Side-chain changes in a nanobody directed at a bacterial polymerase beta nucleotidyltransferase domain-containing protein

A helical surface that mixes hydrophobic side chains with polar and charged ones sets a binder two tasks: covering the greasy patches and accommodating the groups that would otherwise face water. The site on this bacterial polymerase beta nucleotidyltransferase domain-containing protein is such a surface, and the binder is a 112-residue nanobody. Every structure and binding outcome here is computed, not measured.

Target sequence: MNKIIYLISTHINIFELFTEVYIFGSIVKNSEFPNDIDLLLVYEEYTKEIENEKNIIDEFLATLFKLEIDITLLSEKELMQTNFLEKISFNYQKLK

Starting nanobody: EVQLVESGGGLVQAGGSLRLSCVASGIIDDDVPMAWYRQPPGNERDWVATIADEFAMYADSVKGRFTVSRDNAKNTLYLQMNSLEPEDTATYYCWDIDTLIWGQGTLVTVSS

Folding the sequences together gives this model.
């Protein structure tokens, strides 16, 4: 398991407000030295708390890994409507 | 080789407080991410808190009760535990995230 994916997984509780969490992009495609970490965070209902928590997670992970964190934030409905997982050709790892 | 030694564990009544210490043989500063984990009896290790630079994140079960901090002059990571509950009973481990090195653990027992 990739060290970054492992370390995010050992911190999975930071994503308590989100119903699903996916990691995708270069790190899943076996890049040894990714320039960034691509995350998809899925929520049920939008609240101010969801936006605040996304920003906290972004800053924490960027500080932890010294990498840019690219977070895509979608509701469950938006996830279905955009076909996001199909558009990335199912090249992801589901963490939650 | 980095070595981590936890201390400060013990027996405490519910509602009480303890402060755990983790002393590192190497330098721990704002650039070295460090974490606390705990292993309840008969269970897997659970994440408690992580500090990276000045950022600290906590597991939901301990938010508002536990505070992680560090004293770089003493090469020491701290975990201040307040409002302890019996469910906090566990062996607490210090972890150097960069090197993946664990300490030996310190036992905390919270009686009701």
């Amino acid at each position: 398991m990739n060290k970054i994916i492992y370390l995010i997984s050992t911190h999975i509780n930071i994503f308590e407000l989100f119903t699903e969490v996916y990691i995708f992009g270069s790190i899943v495609k076996n890049s040894e030295f990714p320039n960034d970490i691509d995350l998809l965070l899925v929520y049920e209902e939008y609240t101010k708390e969801i936006e605040n928590e996304k920003n906290i997670i972004d800053e924490f992970l960027a500080t932890l890994f010294k990498l840019e964190i690219d977070i895509t934030l979608l509701s469950e409905k938006e996830l279905m409507q955009t076909n996001f997982l199909e558009k990335i050709s199912f090249n992801y790892q589901k963490l939650k | 080789e980095v070595q981590l030694v936890e201390s400060g564990g013990g027996l405490v009544q519910a509602g009480g407080s303890l402060r755990l210490s983790c002393v590192a043989s190497g330098i721990i500063d704002d650039d070295v991410p460090m974490a606390w984990y705990r292993q309840p009896p008969g269970n897997e290790r659970d994440w408690v808190a992580t500090i990276a630079d000045e950022f600290a994140m906590y597991a939901d079960s301990v938010k508002g009760r536990f505070t992680v901090s560090r004293d770089n002059a003493k090469n020491t990571l701290y975990l201040q535990m307040n409002s302890l509950e019996p469910e906090d009973t566990a062996t607490y481990y210090c972890w150097d995230i960069d090197t993946l090195i664990w300490g030996q653990g310190t036992l905390v027992t919270v009686s009701s």

Numbering is sequential along each chain and follows no antibody scheme. Each step mutates the running best, initially the starting nanobody, and is compared with it.

The first step changes P to N at position 33, in CDR1, and the variant is predicted to bind the target far better. Proline only rests against target L64, whereas asparagine keeps that contact and hydrogen-bonds to the L64 backbone. Its amide supplies a donor that proline lacks, which probably explains the gain. Binder Y37 loses its packing against target T10, but N33 is carried forward.

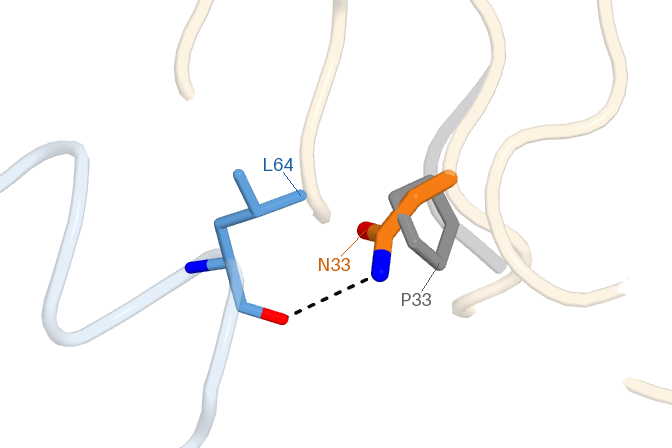
P to N at position 33 beside target L64, with the old side chain gray, the new one orange and target residues blue. Here and below, any dashes link polar atoms that lie close in one sampled model; a bond that most other predictions lack is treated as absent in the text.

Mutating F to L at position 55, in CDR2, leaves predicted affinity about the same. Phenylalanine lies against target I56, E59 and F60, and leucine trades I56 for T63. A branched aliphatic group can apparently stand in for the ring, but the running best retains F55.

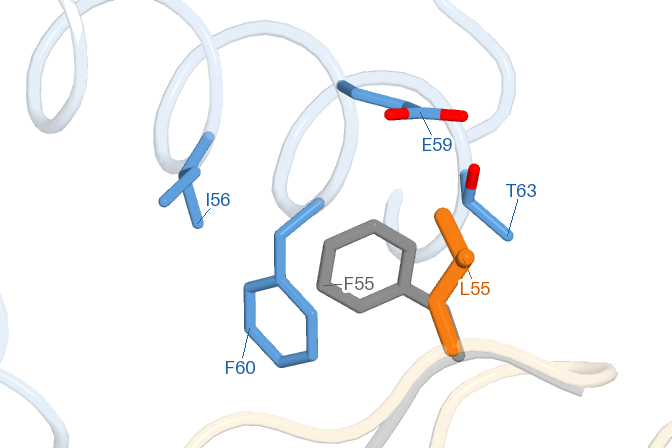
F to L at position 55, with target I56, E59, F60 and T63.

Carrying M to Q at position 57, also in CDR2, the binder forms a modelled interaction far weaker than that of the running best. Methionine touches the hydrophobic target residues I14, I56 and F60, and the variant cannot be placed reliably. An amide may be a poor substitute in this design's arrangement, and M57 stays.

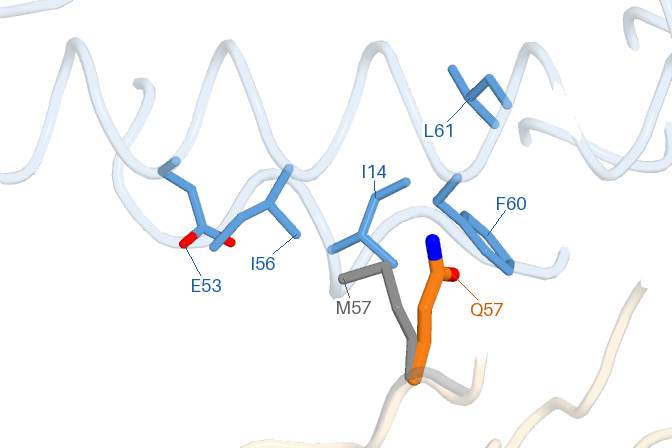
M to Q at position 57, laid onto the earlier design's pose, with target I14, I56 and F60.

After F to L at position 55 and M to Q at position 57 together, the binder is expected to show a large loss in affinity. Both residues still touch target F60 but lose I56, and binder D60 comes near the like-charged target E16. Since L55 alone is tolerated, Q57 is the likely cause. Neither is kept.

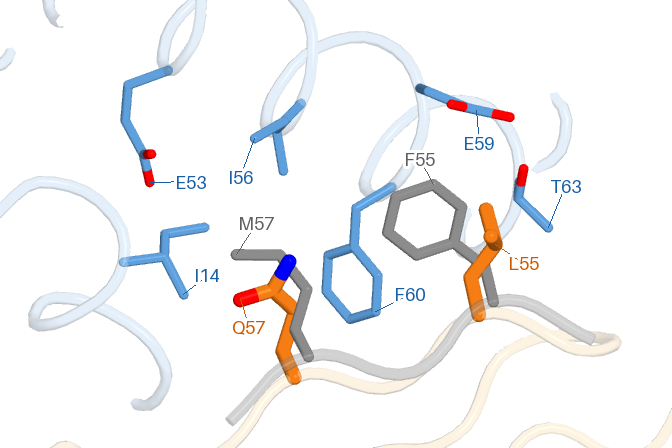
F to L at position 55 and M to Q at position 57, with target I14, I56, E59, F60 and T63.

The variant with F to S at position 55 and D to N at position 98, in CDR3, is predicted to bind far worse. Previously, F55 covers target I56, E59 and F60, and the D98 backbone hydrogen-bonds to target K3. No dependable pose emerges, so the loss of hydrophobic bulk cannot be separated from the loss of charge. Both mutations are dropped.

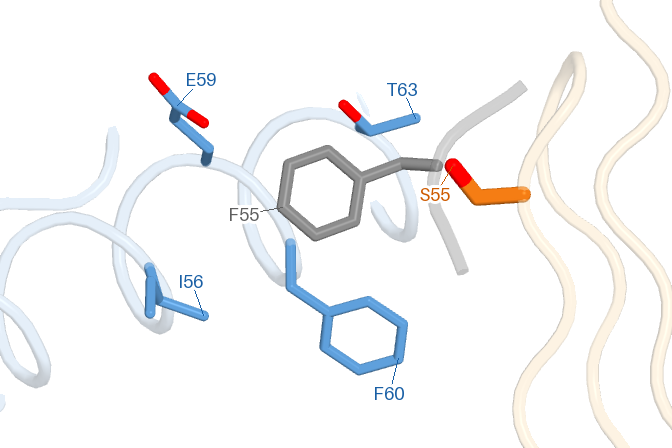
F to S at position 55, with target I56, E59, F60 and T63.

Mutating D to G at position 53, in CDR2, compromises predicted affinity. Aspartate and glycine both only graze target T63, so the contacts do not explain the loss. The running best is unchanged.

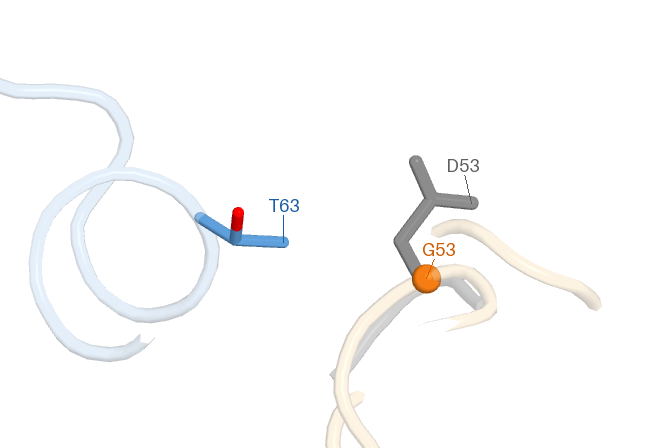
D to G at position 53, with target T63.

Carrying T to A at position 50 and F to Y at position 55, both in CDR2, the binder forms a far weaker computed interaction. T50 hydrogen-bonds to target H11 and touches H11 and F60, while F55 also meets F60. The variant's placement is uncertain. Removing one hydroxyl or adding another beside a hydrophobic patch could each be costly, and both mutations are discarded.

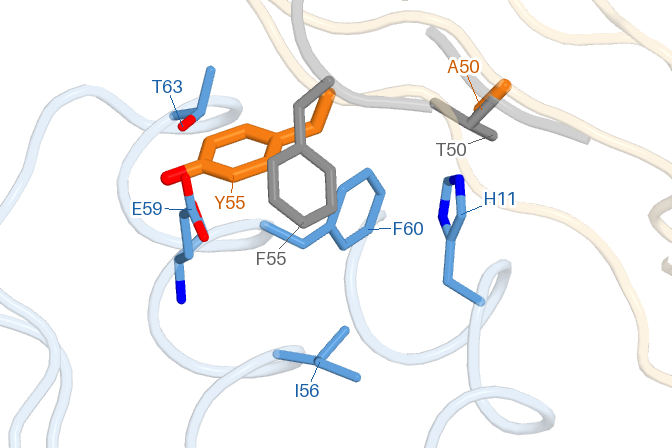
F to Y at position 55 and T to A at position 50, laid onto the earlier design's pose, with target H11, I56, E59, F60 and T63.

After A to I at position 52 and D to Q at position 53, predicted affinity falls far below that of the running best. The small CDR2 residue A52 fits against target T63 and L64, and D53 only brushes T63. Isoleucine may crowd the helix, but the paired change and the lack of a trustworthy pose leave this open. Neither is retained.

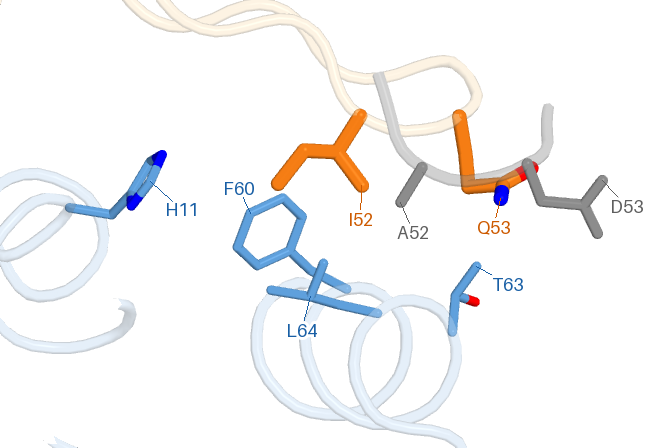
A to I at position 52 and D to Q at position 53, with target H11, F60, T63 and L64.

The variant with M to Y at position 57 is predicted to bind far worse. It has no reliable docked arrangement. A rigid ring may not fit where flexible methionine settles against target I14, I56 and F60, and the mutation is set aside.

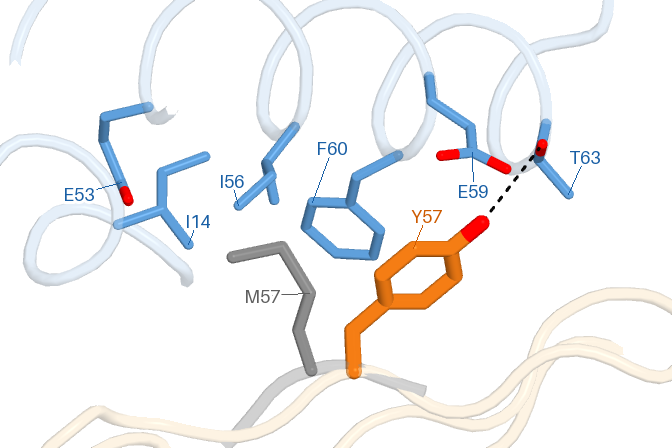
M to Y at position 57, with target I14, I56, F60 and neighbouring residues.

Mutating N back to P at position 33 and F to M at position 55 lowers expected affinity. Proline keeps contact with target L64 but forfeits the hydrogen bond to its backbone, while methionine, like leucine earlier, exchanges target I56 for T63. The first step suggests the reversion is costly, though M55 is not tested alone. N33 and F55 remain.

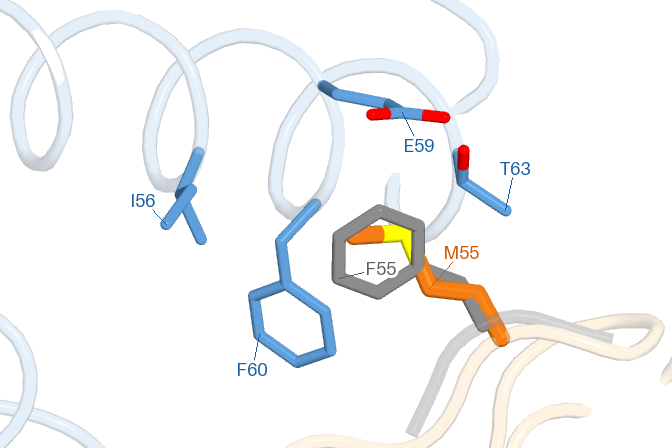
F to M at position 55, with target I56, E59, F60 and T63.

Carrying I to F at position 97, in CDR3, the binder forms a far weaker modelled interaction. Isoleucine touches both L7 and L64 of the target, whereas the phenylalanine variant cannot be positioned with confidence. Both side chains are hydrophobic, so size or shape is the likely obstacle. I97 stays.

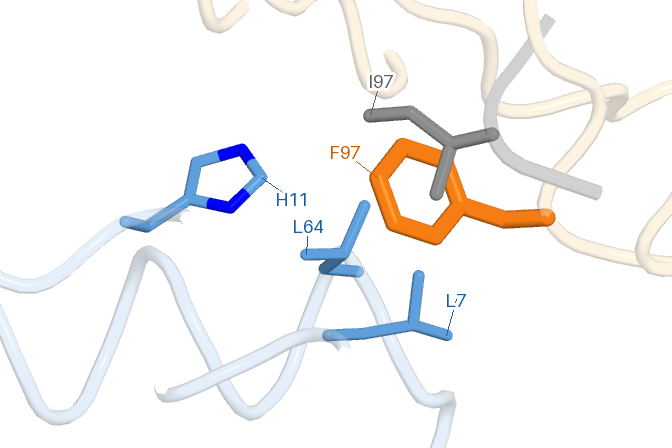
I to F at position 97, with target L7, H11 and L64.

After D to W at position 98 and L to W at position 100, both in CDR3, the binder shows a large predicted loss in affinity. W98 reaches target F65 but gives up the backbone hydrogen bond to target K3. W100 touches K3, as leucine does, and adds target Y6. Elsewhere, hydrogen bonds rearrange, and binder W47 and M57 lose target I14 and I56, respectively. The bulky rings may shift the interface, and neither is kept.

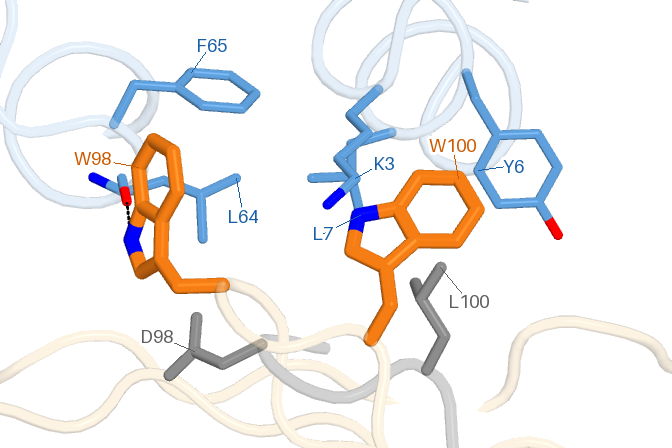
L to W at position 100 and D to W at position 98, with target K3, Y6, L7, L64 and F65.

The variant with D to G at position 53 and L to D at position 100 is predicted to bind better. G53 still grazes target T63, and D100 meets target K3 more lightly than leucine does. New hydrogen bonds join the binder's D31 backbone to target K66 and its N33 to the target T63 backbone. Binder Y37 gains target Y6 but loses its bond to the T10 backbone, and W47 and M57 again lose I14 and I56. Because G53 alone is unfavorable, the comparison points to D100, perhaps through attraction to K3, although no salt bridge appears. Both mutations are carried forward.

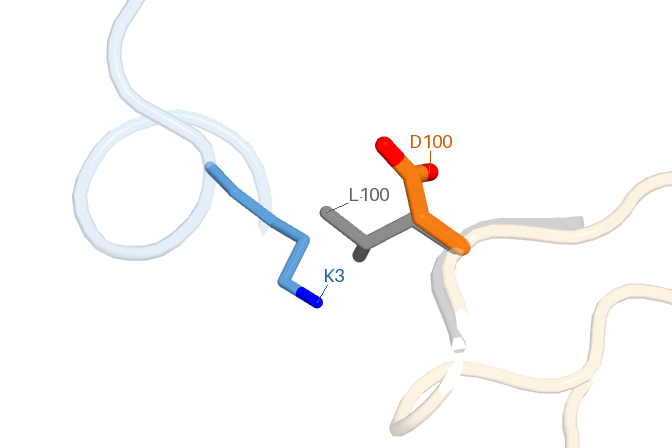
L to D at position 100, with the old binder laid onto the new pose beside target K3.

Mutating M to Q at position 57 and D to E at position 100 boosts predicted affinity. Q57 keeps methionine's contacts with target I14 and F60 and adds H11. The longer E100 lies against target K3 and forms the salt bridge that aspartate lacks. Binder Y37 leaves target T10 and hydrogen-bonds to Y6. The salt bridge may outweigh a cost from Q57, or glutamine may suit a pose in which position 57 has already left target I56. Neither mutation is isolated here, and both enter the running best.

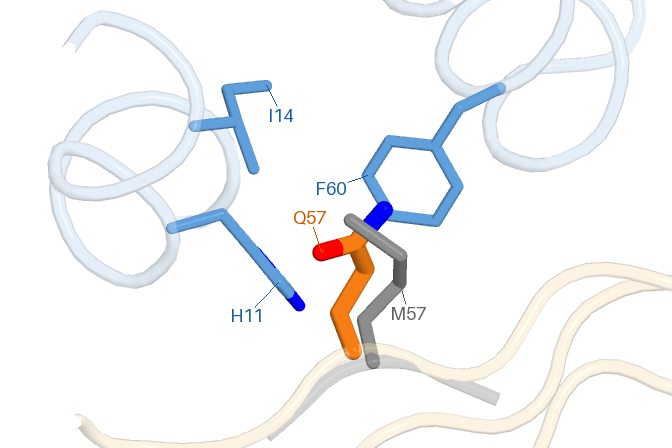
M to Q at position 57, with target H11, I14 and F60.

Carrying G to L at position 53, the binder forms a weaker computed interaction than the running best. Leucine makes fuller contact with target T63, but binder A52 shifts from target L64 to T63, and F55 loses target F60. The added bulk seems to pull CDR2 off its hydrophobic partners, so G53 stays.

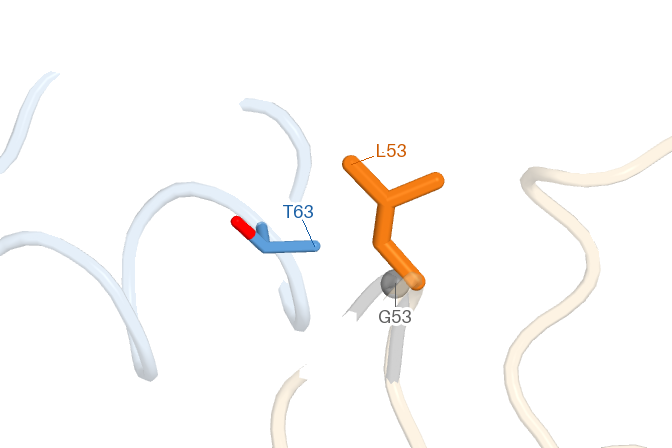
G to L at position 53, with target T63.

After T to S at position 50 and D to R at position 98, a large loss in affinity is predicted. Serine preserves threonine's contacts with target H11 and F60, including the hydrogen bond. D98 by now forms a salt bridge with target K66, and arginine puts a positive charge near that lysine instead. Binder D31 and N33 lose their hydrogen bonds to target K66 and L64, while Y37 returns from Y6 to T10. Repulsion is a plausible cause, though a contribution from S50 cannot be excluded. Both mutations are dropped.

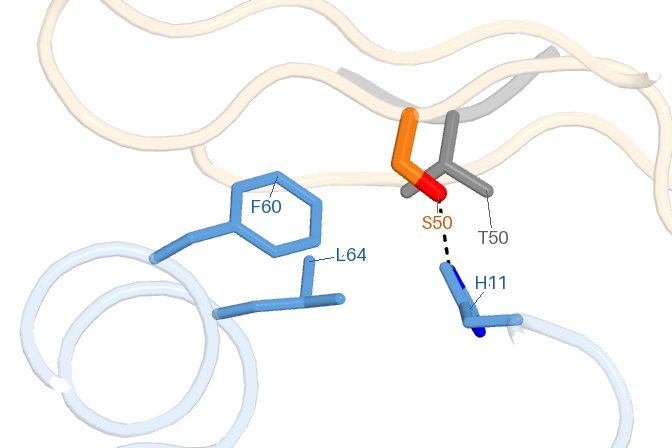
T to S at position 50, with target H11, F60 and L64.

The variant with F to P at position 55 is predicted to bind worse. Phenylalanine now covers target E59, F60 and T63, whereas proline holds no consistent contact. It is probably too short and may also distort the loop. F55 is retained.

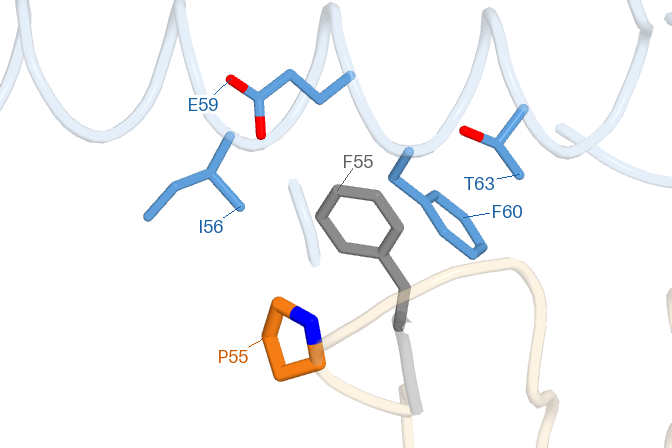
F to P at position 55, with target E59, F60, T63 and nearby I56.

The best design overall comes from step 14 and differs from the start by N33, G53, Q57 and E100. It is predicted to bind far better than the starting nanobody, and its interface is modelled with confidence.

Final nanobody: EVQLVESGGGLVQAGGSLRLSCVASGIIDDDVNMAWYRQPPGNERDWVATIAGEFAQYADSVKGRFTVSRDNAKNTLYLQMNSLEPEDTATYYCWDIDTEIWGQGTLVTVSS

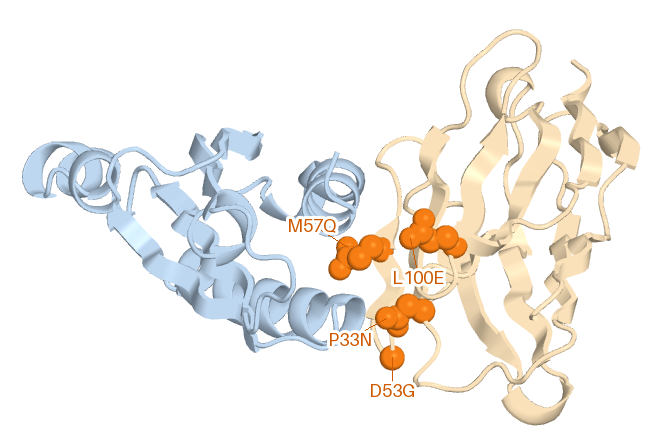
The final complex, with the target pale blue, the binder pale orange and the side chains that differ from the start as orange spheres.

The predictions favor a binder that covers the target's hydrophobic residues with closely fitted side chains. These are F or L at position 55 against target F60, a small A52 and an aliphatic I97 against target L64, and W95 against target Y6 and L7. Position 57, near target I14 and F60, suits a flexible chain, with glutamine accepted only alongside G53 and E100. Around this core, the favored design has an amide at position 33 bonding to the target's T63 and L64 backbone, a hydroxyl at position 50 for target H11, and acids at positions 98 and 100 for target K66 and K3. Its framework residues Y37, W47 and D60 add contacts along the target from Y6 to N13.

The predictions disfavor aromatic rings at positions 57 and 97, leucine at 53 and proline at 55. On the weaker evidence of paired mutations, they also argue against serine or tyrosine at 55, a larger residue at 52, tryptophans at 98 and 100, and a positive charge facing target K66.